The target is the S1 motif domain of ribonuclease R from Mycoplasma pneumoniae.

Target sequence: GQTFHGFISAITSFGIFMRMDENNFDGLIKITSIPEDFFVFEKDRMVLRGKRTNKVFRIGDRLTAKLTEIDTVQKRAILTLV

Starting nanobody, numbered sequentially along the chain: DVQLVESGGGLVQPGGSLRLSCAASESTFSRSPMAWYRQGPGEQRELVAVILSSGFAFYADSVKGRFTISRDNAKNMVYLLMSNLRPEDTAVYYCNRLQQGPWGQGTQVTVSS

The two are predicted to dock like this:
Amino acid sequence: GQTFHGFISAITSFGIFMRMDENNFDGLIKITSIPEDFFVFEKDRMVLRGKRTNKVFRIGDRLTAKLTEIDTVQKRAILTLV
Amino acid sequence: DVQLVESGGGLVQPGGSLRLSCAASESTFSRSPMAWYRQGPGEQRELVAVILSSGFAFYADSVKGRFTISRDNAKNMVYLLMSNLRPEDTAVYYCNRLQQGPWGQGTQVTVSS
């Protein structure tokens, strides 16, 4: 449940990779976990676009997210937007 | 000026294994997140696996538990170990940076009895 701040380091069909300022690691925000819209990955533009709101996530955007899953053996971190 | 060279593909029976290799130029690699993509017949190229500079790895659901991505930063190499291969894994496999640069030639993997 800890909250982290950072920026989008990559946008993919898996979702958003966020580089966290606090620890300099990346975590994944799954595309299906982003609330209040249906986001589509636009490969040619490297953005996620919300179909209802037209909100756009771009590389370099600042985000705040909660850590919802960590696997220290496989070195994975799953985040959820706040 | 070739920046990515994929190799290790071939013909294999269902259930078999292959290990793909990707030799990347230093400028392409740059300790960046790297990825494997694949493109099957008549399909769009799809992301298969990601490995971050930290060594963290993420996989498409269709290959989770069967494929393993790894990297050797000293040699600028990325690998994809594929096991328990299925006919639907048949594709040309490409490596690239996660934020995609120029594509290499790819390496063909064919899973067929």
């Amino acid at each position: 449940g800890q909250t982290f701040h950072g920026f989008i380091s990559a946008i993919t069909s898996f979702g958003i990779f966020m580089r966290m300022d606090e620890n300099n690691f990346d975590g994944l925000i799954k595309i299906t976990s982003i609330p209040e819209d249906f986001f589509v990955f636009e490969k040619d533009r490297m953005v996620l676009r919300g179909k209802r709101t037209n909100k756009v996530f771009r590389i370099g955007d600042r985000l705040t997210a909660k850590l919802t899953e960590i696997d220290t053996v496989q070195k994975r971190a799953i985040l959820t937007l706040v | 000026d070739v920046q990515l060279v994929e190799s290790g593909g071939g013909l294999v029976q269902p259930g078999g294994s292959l290990r793909l290799s990707c030799a990347a130029s230093e400028s392409t690699f740059s300790r960046s997140p790297m990825a494997w993509y694949r493109q099957g017949p008549g399909e769009q190229r799809e992301l298969v696996a990601v490995i971050l500079s930290s060594g963290f790895a993420f996989y498409a659901d269709s290959v989770k538990g069967r494929f393993t991505i790894s990297r050797d930063n000293a040699k600028n190499m990325v690998y994809l170990l594929m096991s328990n291969l299925r006919p639907e894994d048949t594709a040309v496999y490409y490596c690239n940076r996660l934020q995609q640069g120029p594509w290499g030639q790819g390496t063909q993997v064919t899973v067929s009895s």

All structures and changes in binding described here are computed, not measured.

The first edit, Phe58 to Ile in the binder's CDR2, rates as a heavy loser for predicted binding. In the starting design, which serves as the reference, Phe58 rests against target Phe14, Phe17 and Leu28. The mutant cannot be placed reliably on the target. Ile is also hydrophobic, so the loss suggests that this patch needs the flat face of a ring.

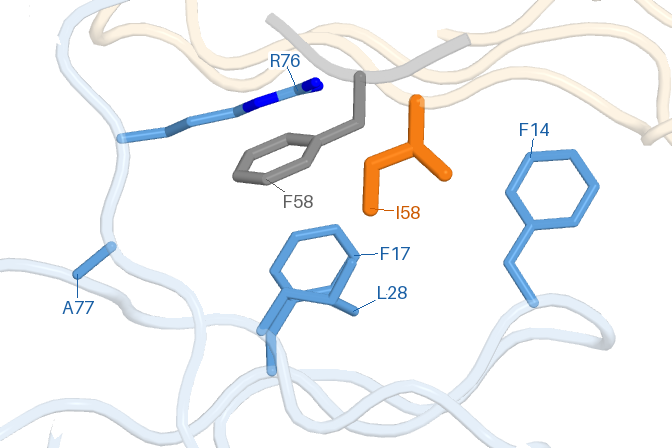
Phe58 to Ile near target Phe14, Phe17 and Leu28, with the old side chain gray, the new one orange and target residues blue. Only one of the repeated predictions is pictured each time, with dashes for its possible hydrogen bonds; a bond that most other predictions lack is treated as absent in the text.

The next mutant carries Phe56 to Leu, also in CDR2, and its predicted affinity worsens. Phe56 lies against target Lys75 and Arg76, whereas the Leu mutant has no well-defined binding mode. An aromatic ring can cover the long stems of these basic side chains and attract their charges, which Leu probably does less well.

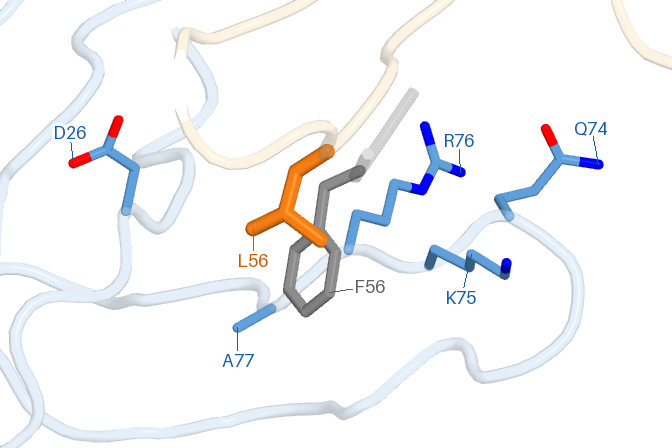
Phe56 to Leu beside target Lys75 and Arg76.

In the Phe58 to Trp mutant, predicted recognition of the target is poorer than in the reference. The original contacts with target Phe14, Phe17 and Leu28 give way to an uncertain arrangement. Aromatic character alone seems insufficient, and the double ring may be too wide.

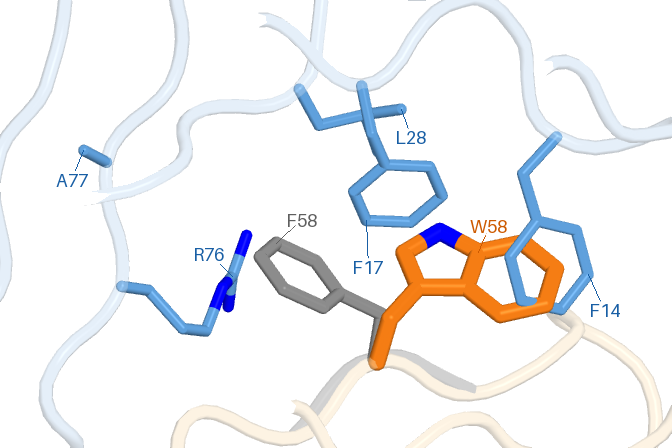
Phe58 to Trp, laid onto the reference pose, near target Phe14, Phe17 and Leu28.

Carrying Leu98 to Pro in CDR3, the binder is expected to attach far less firmly. Leu98 covers target Ala10, Thr12 and Phe17, but no dependable complex emerges with Pro. Proline has less reach and constrains the backbone, and either could contribute.

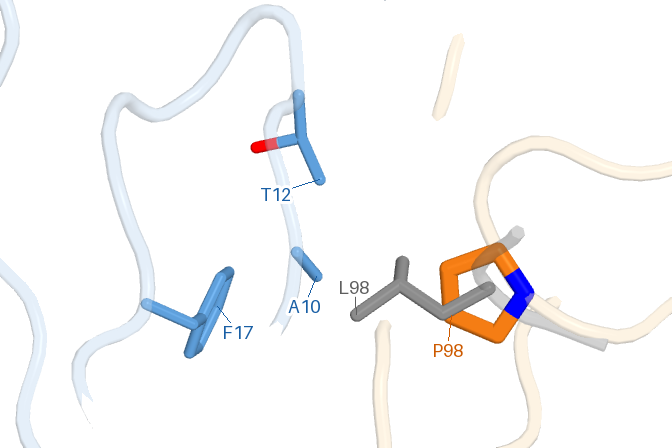
Leu98 to Pro, laid onto the reference pose, near target Ala10, Thr12 and Phe17.

Phe58 to Ser counts as a major setback for modelled binding. The ring that meets target Phe14, Phe17 and Leu28 is gone, and the mutant's placement is unresolved. A small polar side chain presumably leaves this hydrophobic patch uncovered.

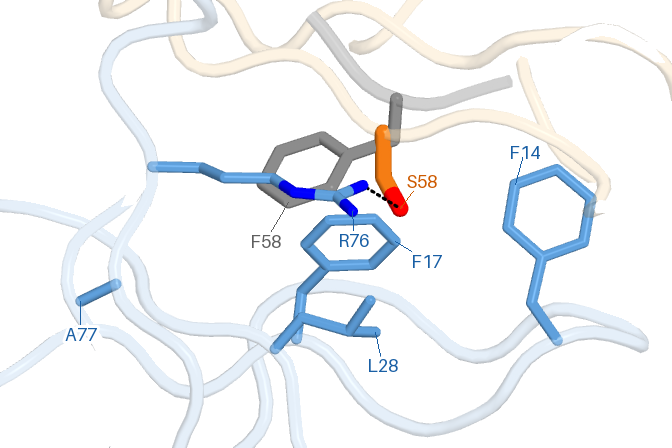
Phe58 to Ser near target Phe14, Phe17 and Leu28.

The following edit is Tyr59 to Val in CDR2, and predicted affinity is roughly maintained. Both side chains only graze target Phe14. Elsewhere, binder Leu98 loses contact with target Ala10 and Phe17, and binder Gln99 loses its hydrogen bond to the backbone of target Ser9. These losses carry no evident cost, and the reference stays unchanged.

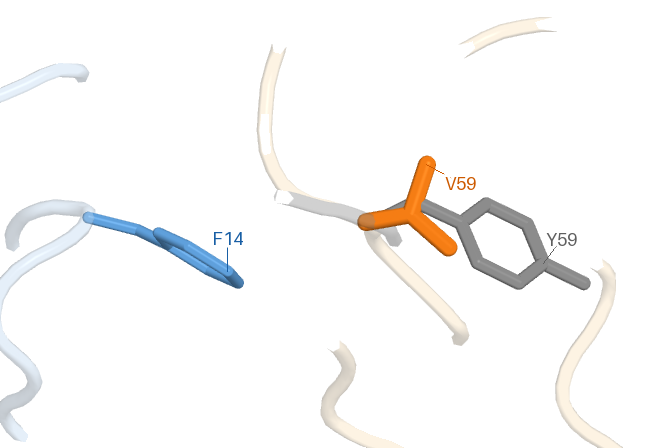
Tyr59 to Val beside target Phe14.

In the Phe58 to Tyr mutant, predicted recognition is greatly improved over the reference. Tyr keeps the contacts with target Phe14, Phe17 and Leu28, adds Arg76 and Ile78, and forms a hydrogen bond to the backbone of target Ala77. The likely explanation is that the ring preserves the hydrophobic fit while its hydroxyl anchors it to the target's main chain. This mutant becomes the reference.

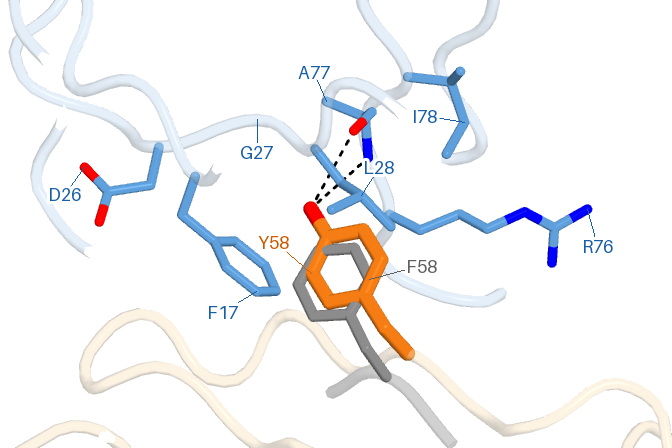
Phe58 to Tyr among target Phe17, Leu28, Arg76, Ala77 and Ile78.

With Phe56 to Asp, the binder is predicted to hold the target much less firmly. In the new reference, Phe56 touches target Lys75, Arg76 and Ala77. Asp might seem a natural partner for the two basic residues, yet the mutant finds no convincing position. Broad surface contact appears to matter more here than opposite charge.

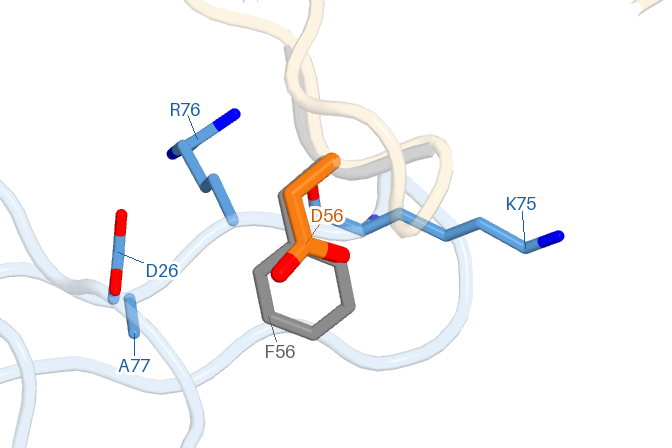
Phe56 to Asp, laid onto the reference pose, near target Lys75, Arg76 and Ala77.

Phe56 to Tyr rates as about neutral for predicted binding. Tyr meets target Lys75, Arg76 and Ala77 just as Phe does, with no added hydrogen bond. The ring seems to do the work, and the reference keeps Phe56.

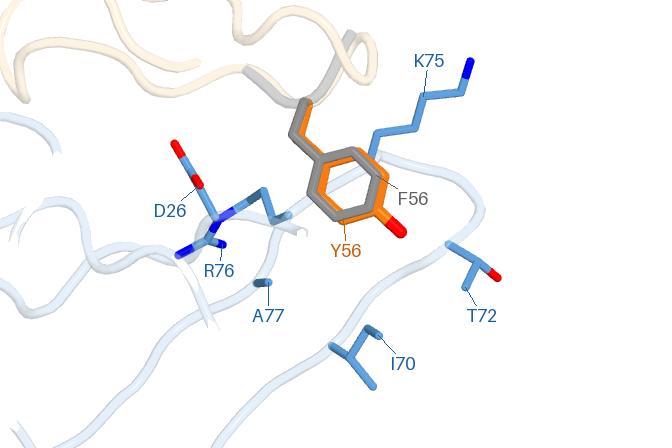
Phe56 to Tyr beside target Lys75, Arg76 and Ala77.

Next is Val50 to Leu in CDR2, for which computed affinity falls sharply. Val50 sits against target Phe14 and Phe17, while the Leu mutant yields no trustworthy complex. Both residues are hydrophobic, so the longer side chain may simply crowd a snug fit against the two rings.

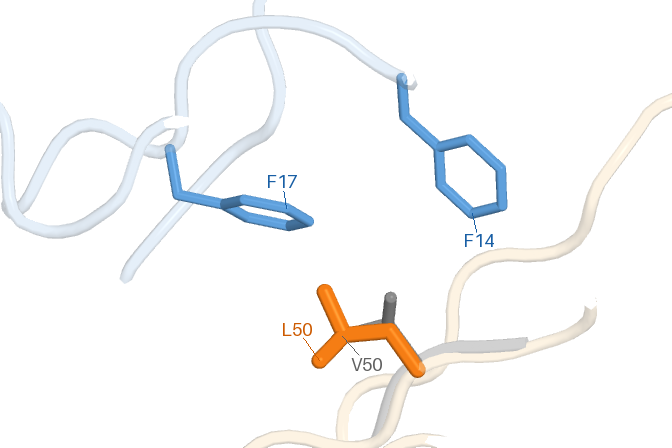
Val50 to Leu, laid onto the reference pose, near target Phe14 and Phe17.

In the Leu98 to Ala mutant, modelled recognition is far poorer than in the reference. Leu makes solid contact with target Ala10, Thr12 and Phe17, but Ala only brushes Ala10, Ile11 and Thr12. Binder Tyr58 also loses target Ile78. New contacts from binder Ser54 to target Phe25 and from binder Gln99 to target Met46 do not compensate, suggesting that position 98 needs hydrophobic bulk.

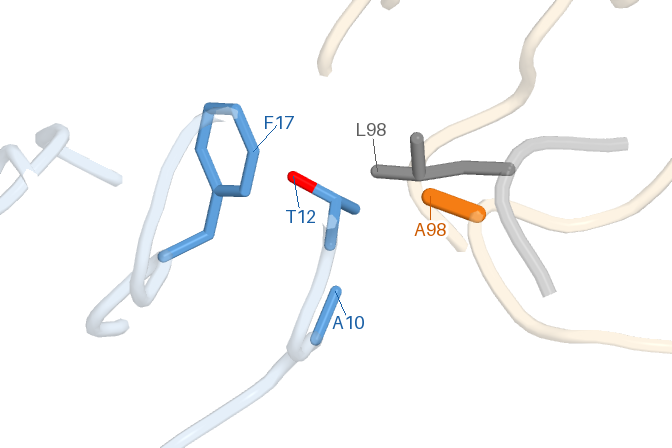
Leu98 to Ala near target Ala10, Thr12 and Phe17.

Bearing Leu98 to Asn, the binder is expected to attach much more weakly. The Leu contacts with target Ala10, Thr12 and Phe17 are replaced by an ill-defined interface. Asn is close to Leu in size, so its polar amide is probably a poor match for this largely nonpolar surface.

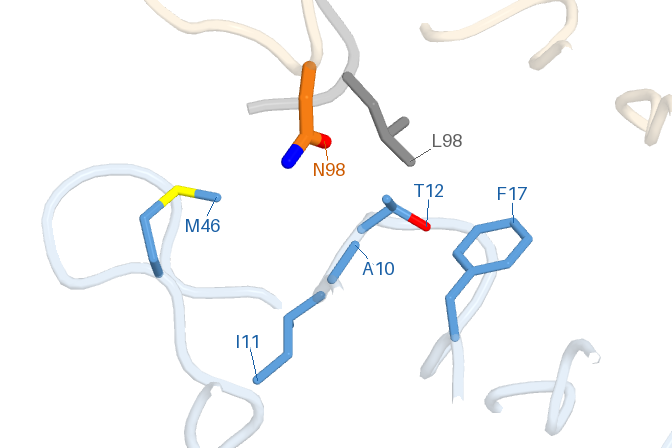
Leu98 to Asn, laid onto the reference pose, near target Ala10, Thr12 and Phe17.

Phe56 to Leu, now tested alongside Tyr58, is a heavy loser for predicted binding. Of target Lys75, Arg76 and Ala77, which Phe covers, Leu retains only Lys75. The reduced coverage supports the view that this site needs a broad ring.

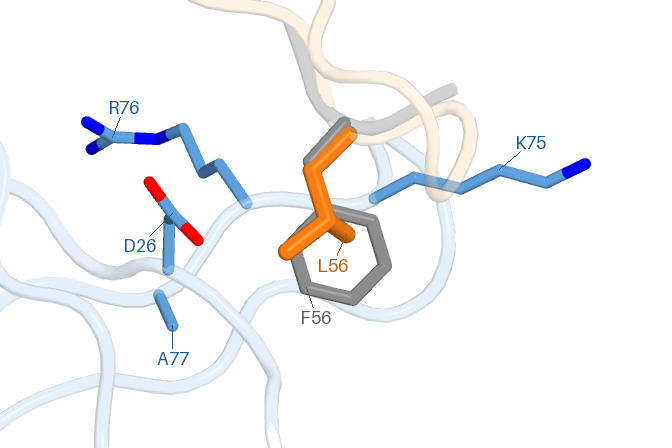
Phe56 to Leu near target Lys75, Arg76 and Ala77.

The next edit is Ala57 to Trp in CDR2, and predicted affinity declines. Ala57 forms a backbone-to-backbone hydrogen bond with target Lys75. Trp keeps it, leans on target Gln74 and Lys75, and adds a hydrogen bond to the Gln74 backbone, while binder Ser54 gains target Phe25. However, binder Tyr58 loses target Arg76 and Ile78. The bulky residue may win peripheral contacts by unseating its more valuable neighbor.

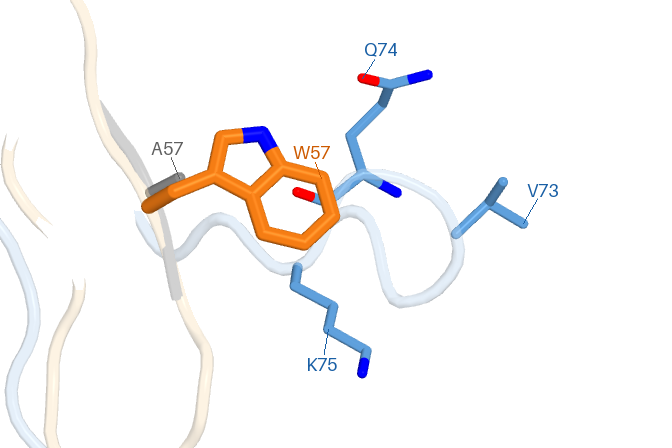
Ala57 to Trp beside target Val73, Gln74 and Lys75.

In the Phe56 to Glu mutant, computed recognition falls far below that of the reference. The ring's contacts with target Lys75, Arg76 and Ala77 give way to an uncertain docking geometry. Glu reaches farther than Asp, yet its charge also appears unable to substitute for aromatic contact.

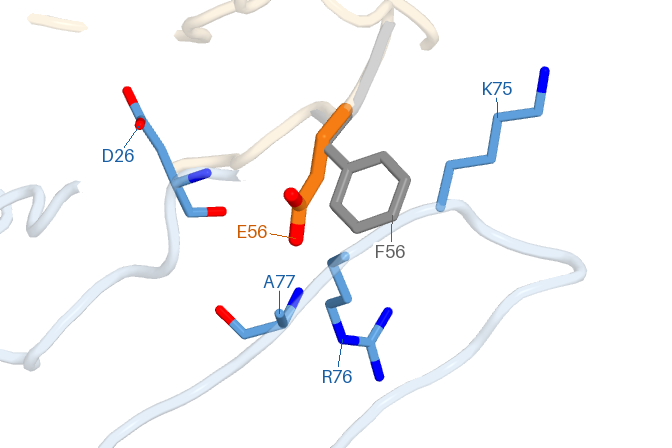
Phe56 to Glu, laid onto the reference pose, near target Lys75, Arg76 and Ala77.

Carrying Gln100 to His in CDR3, the binder is predicted to attach about as firmly as the reference. Neither residue makes a persistent contact with the target, which probably explains the indifference. The edit is not retained.

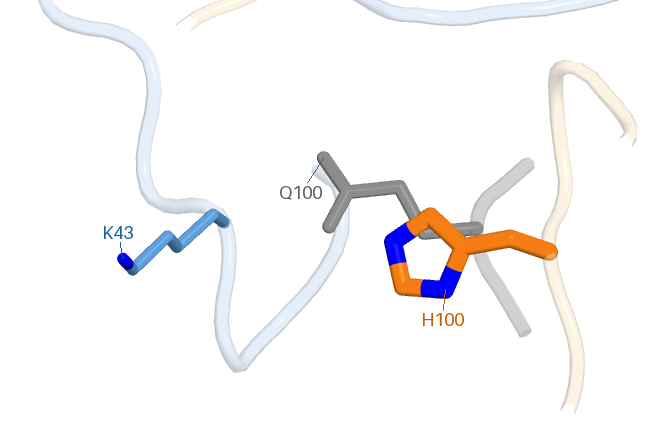
Gln100 to His, shown with target Lys43.

Phe56 to Thr counts as a loss for modelled binding. Thr still touches target Lys75 and Arg76 and forms a hydrogen bond to the Lys75 backbone, but it no longer reaches Ala77. Binder Ala57 loses its own backbone bond to target Lys75, and binder Tyr58 loses target Ile78. The new bond thus seems a poor trade for the ring and the neighboring contacts.

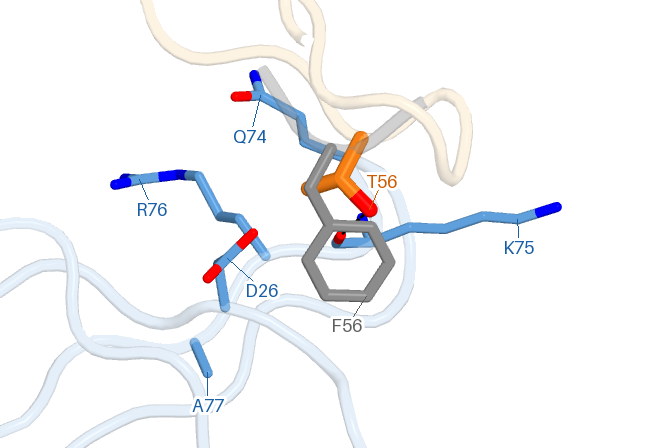
Phe56 to Thr near target Lys75, Arg76 and Ala77.

The following mutant carries Pro33 to Phe in CDR1, and predicted affinity improves. Pro33 has no stable contact with the target, whereas Phe lies against target Ser9, Ala10 and Phe17. Binder Leu98 gives up target Ala10 and Phe17 but keeps Thr12. The new ring appears to take over part of this surface and cover it more effectively. This mutant, with both Phe33 and Tyr58, becomes the reference.

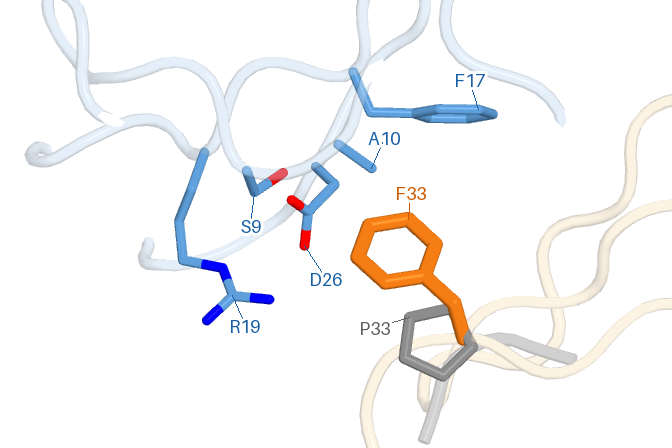
Pro33 to Phe beside target Ser9, Ala10 and Phe17.

In the Tyr58 to Trp mutant, predicted recognition is far poorer than in the reference. Tyr58 contacts target Phe14, Phe17, Leu28, Arg76 and Ile78 and bonds to the Ala77 backbone, while the Trp mutant has no reliable placement. The larger ring probably fits badly, and it lacks the anchoring hydroxyl.

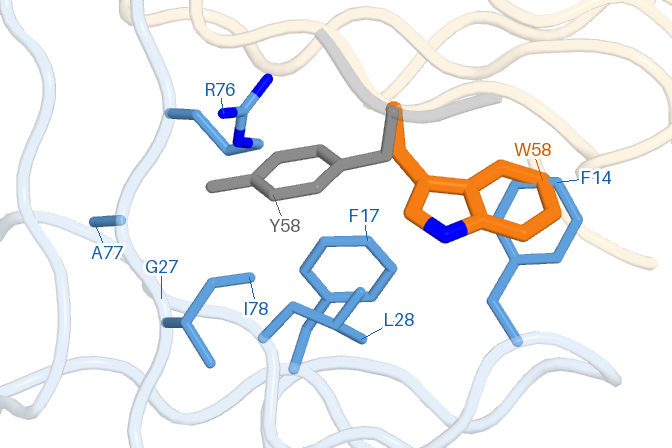
Tyr58 to Trp, laid onto the reference pose, near target Phe14, Phe17, Leu28 and Ala77.

The best design overall combines Phe58 to Tyr with Pro33 to Phe. Its predicted binding is far better than that of the starting nanobody, and its interface is modelled with confidence.

Final sequence: DVQLVESGGGLVQPGGSLRLSCAASESTFSRSFMAWYRQGPGEQRELVAVILSSGFAYYADSVKGRFTISRDNAKNMVYLLMSNLRPEDTAVYYCNRLQQGPWGQGTQVTVSS

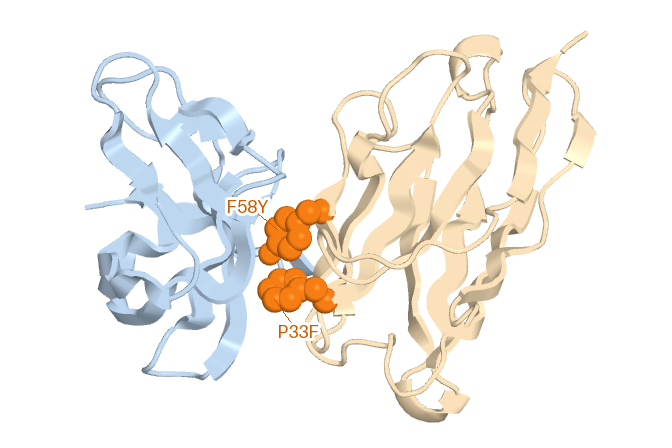
The final complex, with the target pale blue, the binder pale orange and the changed side chains, Phe33 and Tyr58, as orange spheres.

The predictions favor a binder that covers the hydrophobic patch around target Phe14, Phe17 and Leu28 and secures the adjacent stretch from Lys75 to Ile78. Tyr at binder position 58 does both, with a single ring for the patch and a hydrogen bond to the target's Ala77 backbone. Binder position 56 favors Phe or Tyr against target Lys75 and Arg76, and position 33 favors Phe over Pro against target Ser9, Ala10 and Phe17. Compact residues are preferred at binder positions 50 and 57, with Val meeting the two target rings and Ala bonding through its backbone to target Lys75. Leu is the best residue tried at binder position 98, although the alternatives all precede Phe33. Binder Leu47, Leu52 and Ala60 complete the interface but are untested, while positions 59 and 100 tolerate the one edit tried at each.

The predictions disfavor nonaromatic residues at binder positions 56 and 58, including acids at 56 despite the target's nearby positive charges. They also disfavor Trp at 57 or 58, Leu at 50, and Ala, Pro or Asn at 98. Added contacts appear to help only when the Tyr58 anchor stays fully seated.